# Side-chain choices in a minibinder against a DNA-binding protein

The target is a DNA-binding protein with this sequence: MEDYAHILDYLPQGLPTERGFRKEPVAYALGSTELKLFELVPKPGVIISPGEVVYIGKDMDKRDKILHVKRRVGFEELNAGSQNELPFVILEVVKENEDLYVKFFNESEAITTRYHVLELLPGLGKKTMLAILDERKKGPFKSFADIAARLPTFKHPEKVVAKRIELELADPAQKYRVFVSR

The starting minibinder is: SLRPLTEEEFAEKYREYEEKSKEIFEEYRSLSRSSSSGFGSDFGSEESRELRERFRQLRREFHKVYLQYLRSQ

In silico complex, binder last:
Amino acid sequence: MEDYAHILDYLPQGLPTERGFRKEPVAYALGSTELKLFELVPKPGVIISPGEVVYIGKDMDKRDKILHVKRRVGFEELNAGSQNELPFVILEVVKENEDLYVKFFNESEAITTRYHVLELLPGLGKKTMLAILDERKKGPFKSFADIAARLPTFKHPEKVVAKRIELELADPAQKYRVFVSR
Amino acid sequence: SLRPLTEEEFAEKYREYEEKSKEIFEEYRSLSRSSSSGFGSDFGSEESRELRERFRQLRREFHKVYLQYLRSQ
């Protein structure tokens, strides 16, 4: 269960109907750890901004802005505003959880004898994958900046991770889910 | 205008926001599909940054409409 989520968009009138907006307010959000997409019900009268972090966990005293989590949604169920915001919120989440993703680079393993999980990262081929594996033998990576400093051809590991997350959220046919929880 | 917005006026503004947002997202998807580079070519490109800024400006303008509507409630 995720405790925190980043707001993608806020619909103070709720979802559209043929006669306007006659439903309760709704917000779309990305879970900060499990990377699930949610439809949220905001409390009446609150001000919610895109990118804002809200509490959605079980401690009701911390529920400042969210009445409840309505359901998990897929990418195609997001409104256009949420879809536009998602790539940027993903990058923010990746940066805020740097240790988790640095741990991925340090501990990732082969999927098969011929295919490494690192190769699922967009544009990361066998040459770079082998360079990562060789470099981490010299000592664990300490940060995204450390990865970039030690691997001259891999300047923005946080952006590459963010792009993979975007792919996993947008394409339900992905065979492997590296970051987005089932 | 600082006058109250009707529900119908707000709904019209939301539909405009949604349509323009869809146009920006379609441009973003087109840019992503045309990229042949593996590392950061879509992220940090001047075109990608311009699309993000257009969307953020659109959202800021809509947020003012939203606040005006909230004051009407």

Every structure and binding outcome here is a computational prediction, and none comes from an experiment.

1. Does the binder attach better after changing its Gly44 to Phe and Arg59 to Trp? Yes, it is predicted to. In the binder's loop, Gly44 has no steady partner, whereas Phe44 lies against target Pro87, Phe88, Leu91, Lys159, Ala162 and Lys163, whose hydrocarbon surfaces suit an aromatic ring. In the second helix, Trp59 gives up arginine's salt bridges to target Asp9 and Glu85, but hydrogen bonds to Asp9 and rests on Ser49 and Pro50. Either mutation could supply the gain, and both are carried forward.

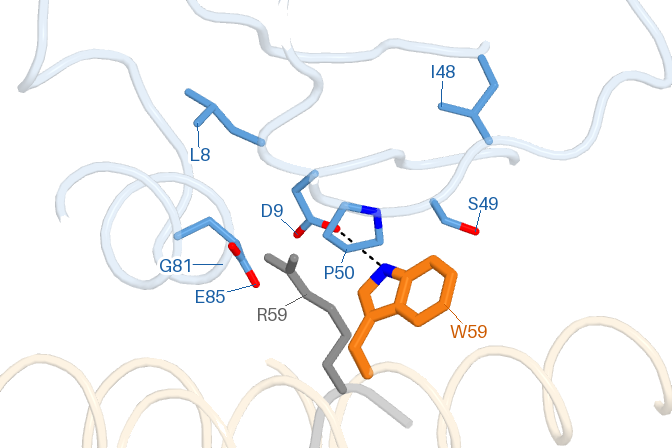
Arg59 to Trp, with the old side chain gray, the new one orange and target residues, including Asp9, Ser49, Pro50 and Glu85, blue. The close-ups each come from a single predicted structure, whose polar contacts are dashed; only those that persist from model to model count as bonds in the text.

2. Does His63 to Asp improve or worsen binding? It worsens predicted binding against the best design so far, so histidine stays. Neither side chain at this position in the binder's second helix makes a steady target contact, so the contacts do not explain the loss. One possibility is that a negative charge is unwelcome so near the target's surface.

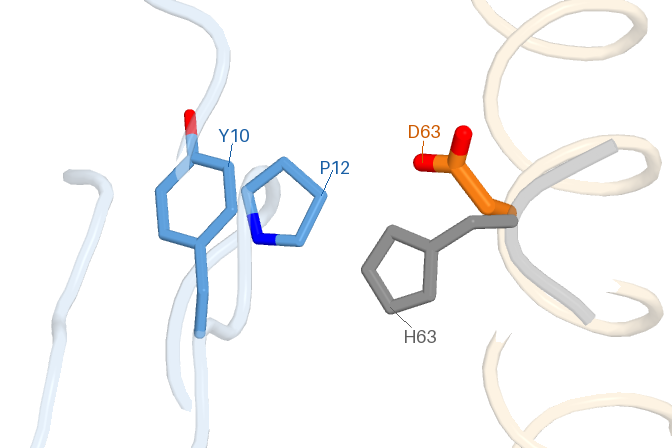
His63 to Asp, shown with target Tyr10 and Pro12.

3. Can the His63 to Met variant out-bind the best design so far? Yes, the prediction says it can, and Met63 is kept. Where histidine has no lasting contact, methionine reaches target Tyr10 and Pro12. Its flexible, nonpolar chain probably helps by fitting against those rings, which aspartate is poorly equipped to do. Binder Phe55 also gains contact with target Pro50, and binder Tyr66 with target Ile47.

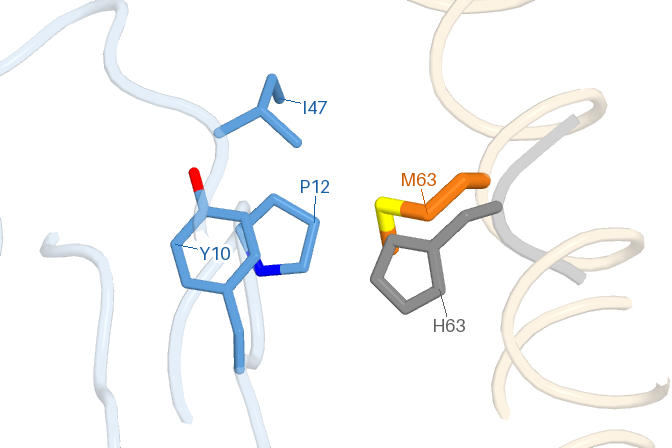
His63 to Met, shown with target Tyr10, Pro12 and Ile47.

4. What are Phe44 to Asn and Arg52 to Gly likely to do to binding? They are predicted to diminish it greatly, and both are dropped. Small, polar Asn44 loses the ring's hold on the patch around target Phe88 and Leu91. In the second helix, Gly52 loses arginine's salt bridges to target Glu85 and Glu92 and only grazes Phe88. Nonpolar contact and charge pairing vanish together, so their costs cannot be separated.

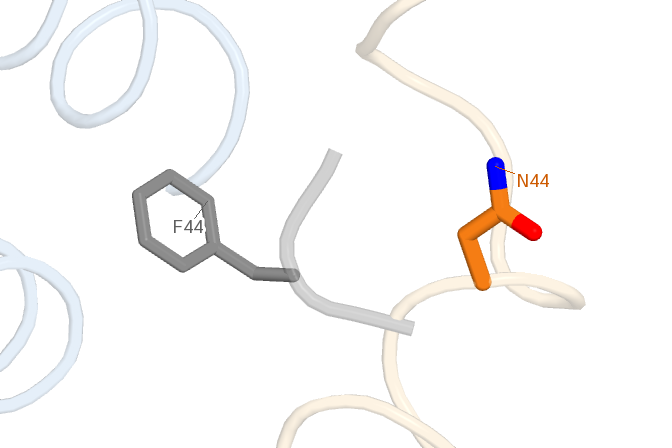
Phe44 to Asn, with the old binder laid onto the new pose and no target residue close enough to draw.

5. After Ser32 to Thr and Arg49 to Met, does the binder attach better? No, predicted binding is about as before, and neither is kept. In the first helix, Thr32 only brushes target Lys163, as serine does. In the second, Met49 settles against target Phe88, which arginine hardly reaches. A closer nonpolar contact evidently does not guarantee a better design.

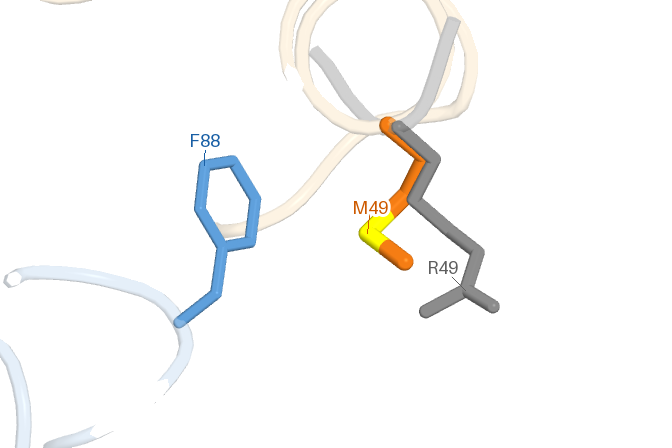
Arg49 to Met, shown with target Phe88.

6. Do Phe44 to Gly and Tyr66 to Phe improve or worsen binding? They worsen predicted binding sharply and are discarded. In the second helix, Phe66 retains tyrosine's contacts with target Pro12, Gln13 and Ile47. Gly44, however, vacates the nonpolar patch and merely skims target Lys159, while neighboring binder Phe43 loses target Pro122 and Val160. The missing ring is the likelier cause, although it is not tested alone.

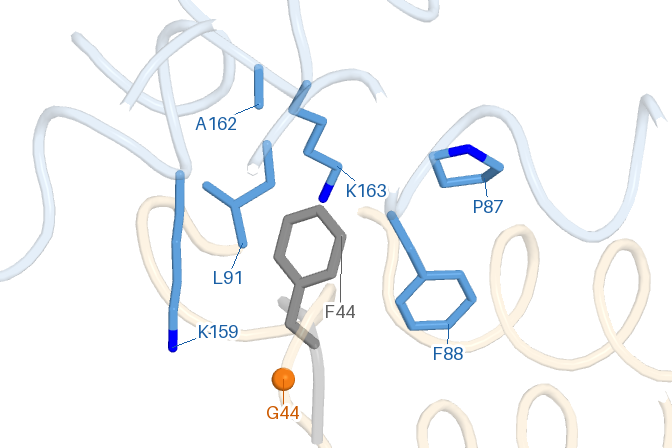
Phe44 to Gly, shown with target Pro87, Phe88, Leu91, Lys159, Ala162 and Lys163.

7. Can a variant with Tyr17 to Met and Phe55 to Asn out-bind the best design so far? No, it is predicted to fall far short, and it is set aside. Beforehand, Tyr17 in the first helix hydrogen bonds to target Asp9, and Phe55 in the second lies against target Pro50, Gly81, Asn84 and Glu85. The variant cannot be placed reliably on the target, so its contacts are unknown. Methionine lacks tyrosine's hydroxyl and asparagine lacks phenylalanine's broad face, but this pair cannot tell us which matters.

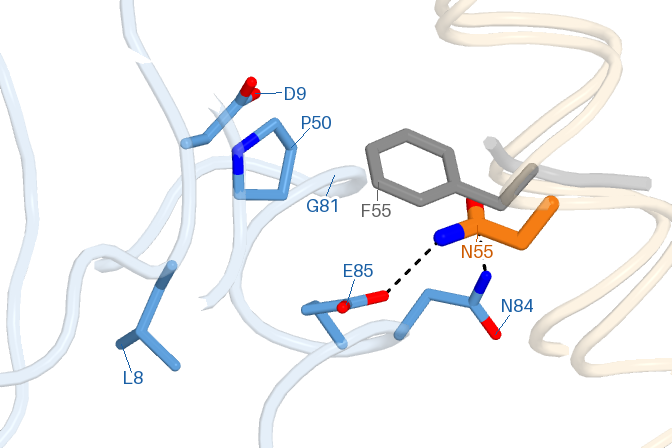
Phe55 to Asn, shown with target residues including Pro50, Gly81, Asn84 and Glu85.

8. What are Glu7 to Leu and Glu18 to Met likely to do to binding? Likely nothing, by the prediction, so both glutamates remain in the first helix. Leu7 turns a glancing contact with target Phe21 into a fuller one. Met18 removes a negative charge near target Asp9, but also gives up a hydrogen bond to target Asn79. These effects may cancel, or each may be small.

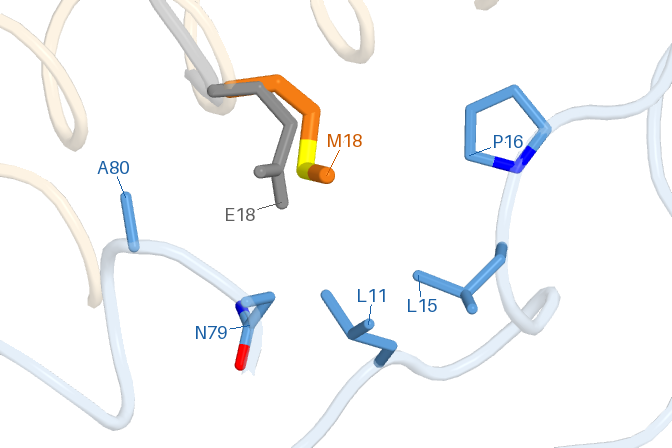
Glu18 to Met, shown with target Leu11, Leu15, Pro16, Asn79 and Ala80.

9. Does the binder attach better after Tyr28 to Phe? No, it is predicted to attach far less well, and tyrosine stays. From the first helix, Tyr28 rests on target Pro87 and hydrogen bonds to Lys163, whereas Phe28 meets target Phe88 instead. Binder Phe25, Phe43 and Phe44 also lose contact with target Asn84, Pro122 and Ala162, respectively. Only a hydroxyl has been removed, which suggests that it helps seat both this ring and its neighbors.

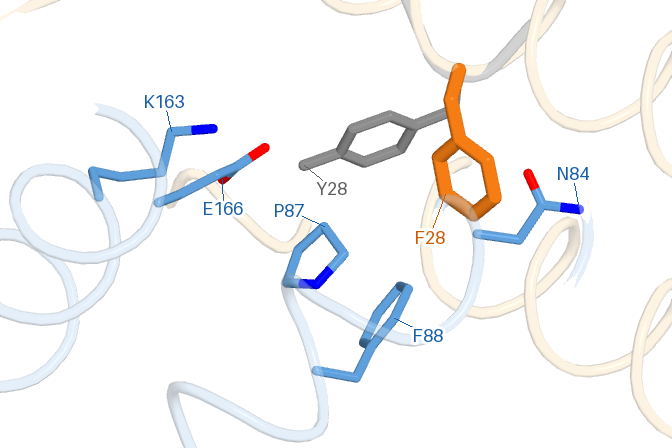
Tyr28 to Phe, shown with target Asn84, Pro87, Phe88, Lys163 and Glu166.

10. Do Phe25 to Gly and Phe43 to Gln improve or worsen binding? Neither; the prediction looks neutral, and the pair is not adopted. In the first helix, Gly25 loses the ring's contacts with target Phe75, Gln83 and Asn84 but preserves a backbone hydrogen bond to Asn84. In the loop, Gln43 lets go of target Pro122, Lys159, Val160 and Lys163. Other loop residues may compensate, since binder Phe39 now meets those lysines and binder Ser45 hydrogen bonds to target Lys159.

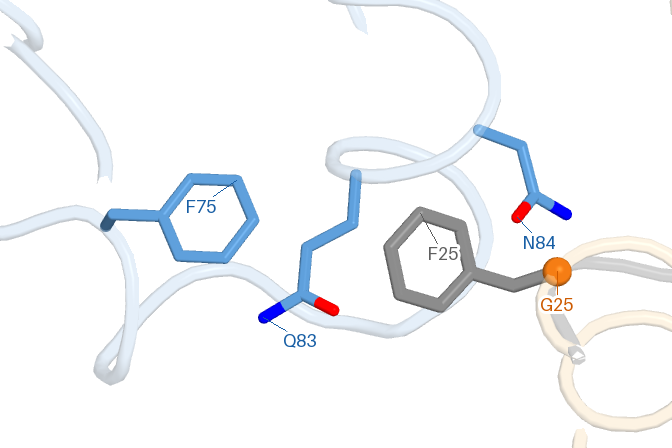
Phe25 to Gly, shown with target Phe75, Gln83 and Asn84.

11. Can a variant with Phe25 to Lys and Ser32 to Gly out-bind the best design so far? No, it ties in the prediction and is left behind. Lys25 loses target Phe75 but hydrogen bonds to Gln83 and keeps the backbone bond to Asn84. Gly32 gives up only a faint touch on target Lys163. Binder Tyr28 loses its hydrogen bond to that lysine here, as in the previous variant, so that bond alone probably does not explain tyrosine's value.

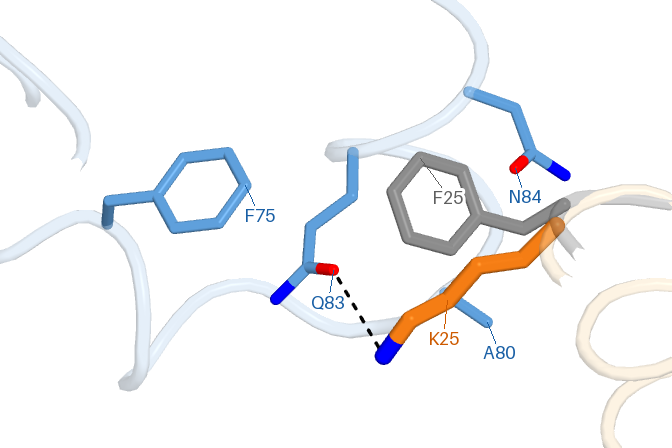
Phe25 to Lys, shown with target Phe75, Ala80, Gln83 and Asn84.

12. What is Phe39 to Gly likely to do to binding? No real change is predicted, and Phe39 stays. This loop ring covers target Gly123, Leu124, Thr128 and Phe154, while glycine just grazes Gly123. The contacts do not explain why so much can go at no apparent cost, though this patch may simply contribute little.

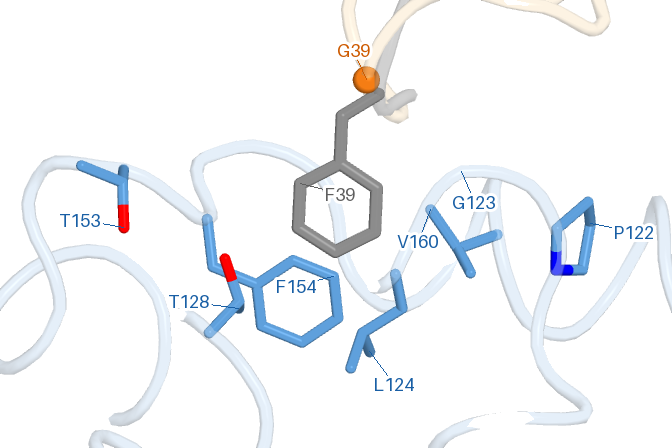
Phe39 to Gly, shown with target residues including Gly123, Leu124, Thr128 and Phe154.

13. After Phe44 to Tyr and Arg56 to Ala, does the binder attach better? No, it is predicted to attach less well, so neither is kept. Tyr44 retains phenylalanine's partners and adds a hydrogen bond to the backbone of target Pro87. In the second helix, Ala56 loses arginine's contact with target Pro50 and its salt bridge to Glu85. That loss could be responsible, but so could a disturbed loop, since binder Phe43 also leaves target Pro122 and Lys159.

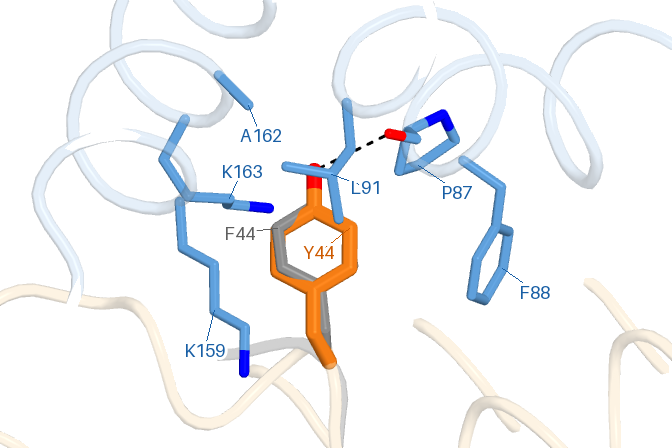
Phe44 to Tyr, shown with target Pro87, Phe88, Leu91, Lys159, Ala162 and Lys163.

14. Do Phe10 to Tyr and Gln57 to Glu improve or worsen binding? They improve predicted binding, and both are carried forward. The binder's Tyr10, in the first helix, lies against target Gln13 and Phe21 just as phenylalanine does. Position 57, in the second helix, has no steady partner before or after, so direct contacts do not explain the gain. Elsewhere, binder Glu18 no longer sits near the like charge of target Asp9, which may help, though it also loses its hydrogen bond to target Asn79.

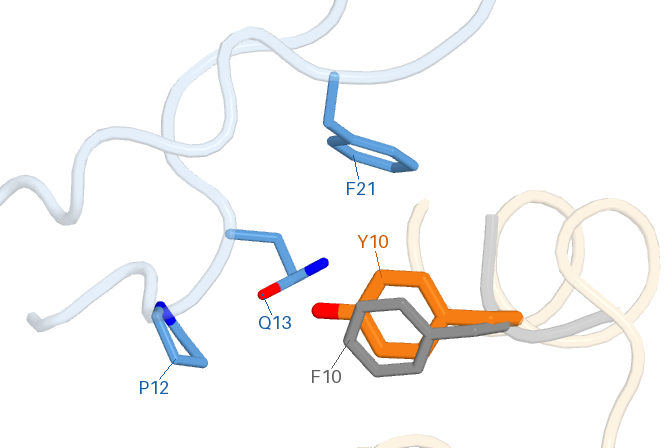
Phe10 to Tyr, shown with target Pro12, Gln13 and Phe21.

15. Can a variant with Phe43 to Leu and Arg49 to Tyr out-bind the best design so far? No, a tie is predicted, and neither is adopted. Leu43 loses target Pro122 but still meets Lys159, Val160 and Lys163, so a ring seems unnecessary there. Tyr49 sits more fully against target Phe88 than arginine does, yet, as with methionine, the variant shows no benefit.

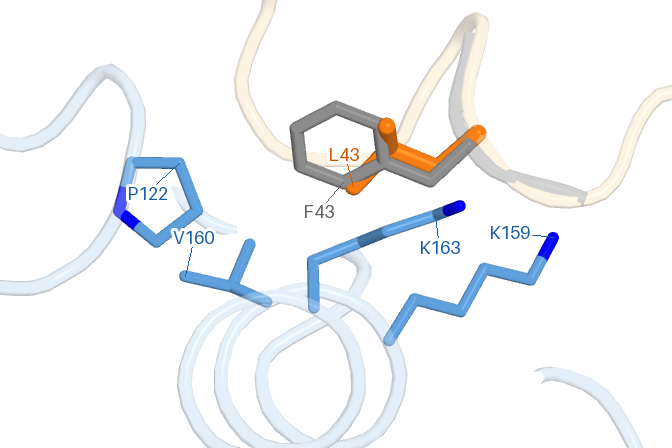
Phe43 to Leu, shown with target Pro122, Lys159, Val160 and Lys163.

16. What are Ser21 to Gln and Phe55 to Asn likely to do to binding? They are expected to diminish it, and both are dropped. In the first helix, Gln21 keeps serine's contacts with target Ala80 and Asn84, reaches Gly81 and adds a side-chain hydrogen bond to Asn84. Asn55 trades the ring's contacts with target Pro50, Gly81 and Asn84 for a hydrogen bond to Glu85. Binder Lys22, Phe25 and Tyr28 all lose contacts, suggesting that the longer glutamine may nudge their helix out of place.

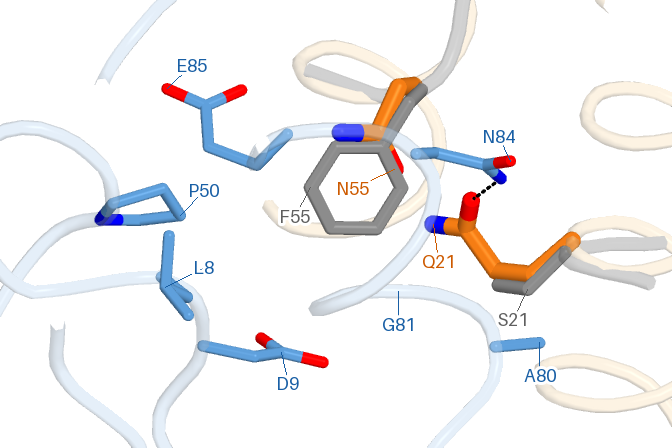
Phe55 to Asn and Ser21 to Gln, shown with target residues including Pro50, Ala80, Gly81, Asn84 and Glu85.

17. Does the binder attach better after Phe55 to Asn alone? No, predicted binding is about as before, and Phe55 stays. Asn55 loses target Pro50 but hydrogen bonds to Asn84 and the backbone of Gly81, so polar contacts can apparently replace the ring. This points to Gln21, alone or combined with Asn55, as the trouble in the previous variant. It also casts suspicion on Tyr17 to Met in variant 7, although that was made in an earlier design.

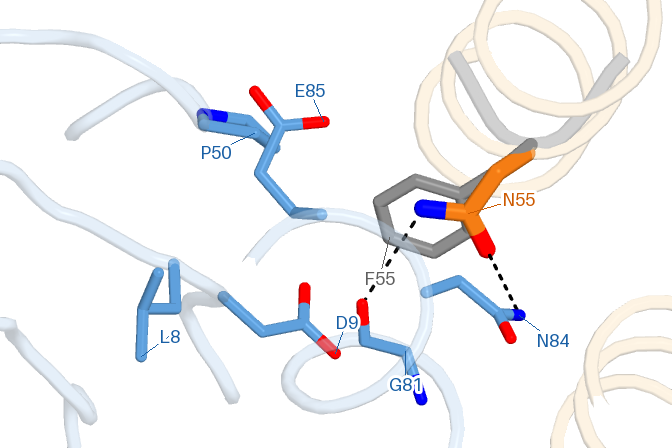
Phe55 to Asn, shown with target Leu8, Asp9, Pro50, Gly81, Asn84 and Glu85.

18. Does Ser35 to Ala improve or worsen binding? Neither; the computed effect looks neutral, and serine remains. This loop position has no steady target contact with either side chain, so its hydroxyl probably offers the interface little. Binder Ser32 gains a hydrogen bond to target Lys163 without evident benefit.

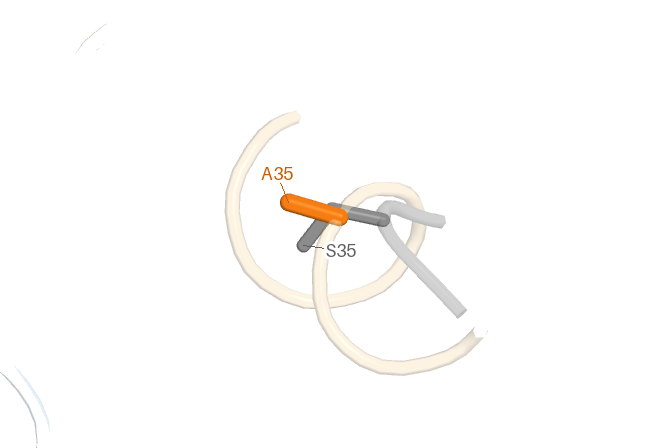
Ser35 to Ala, with no target residue close enough to draw.

The best design overall is variant 14, which carries Phe10 to Tyr, Gly44 to Phe, Gln57 to Glu, Arg59 to Trp and His63 to Met. It is predicted to bind far better than the start, and its interface is modelled with confidence.

Its sequence is: SLRPLTEEEYAEKYREYEEKSKEIFEEYRSLSRSSSSGFGSDFFSEESRELRERFRELWREFMKVYLQYLRSQ

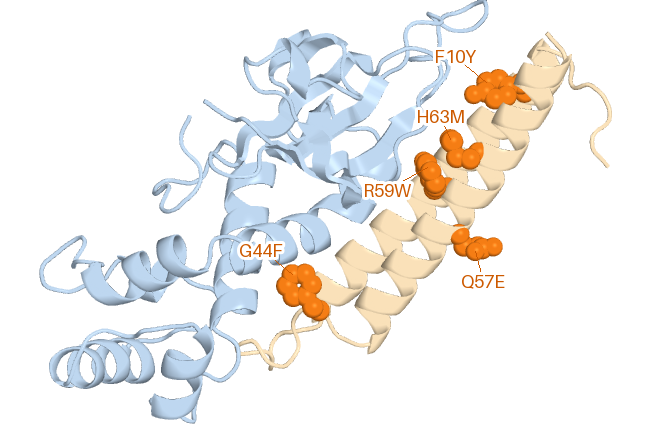
The whole final complex, with the target pale blue, the binder pale orange and the side chains that differ from the start as orange spheres.

So what does this target want from a binder? The predictions favor methionine at binder position 63, against target Tyr10 and Pro12, and tyrosine at binder position 28, with its ring on target Pro87 and its hydroxyl toward Lys163 and Glu166. Single mutations support both. They also favor phenylalanine at binder position 44, on the nonpolar patch around target Pro87, Phe88 and Leu91, although that evidence always comes from paired mutations.

Less certainly, the predictions favor binder Arg52 and Arg56 opposite the acidic surface around target Glu85, the hydrogen bond donors Tyr17 and Trp59 facing target Asp9, and a small residue at binder position 21 beside target Ala80. Binder Tyr10 and Glu57 are favored as a pair, for unclear reasons. Binder positions 25, 39, 43 and 55 can each do without a ring in at least one variant, and added nonpolar contact at 7 or 49 brings no evident gain. The predictions argue against aspartate at 63 and removing the hydroxyl at 28, and for caution about shrinking 44, enlarging 21, replacing Tyr17 or stripping away Arg52 or Arg56.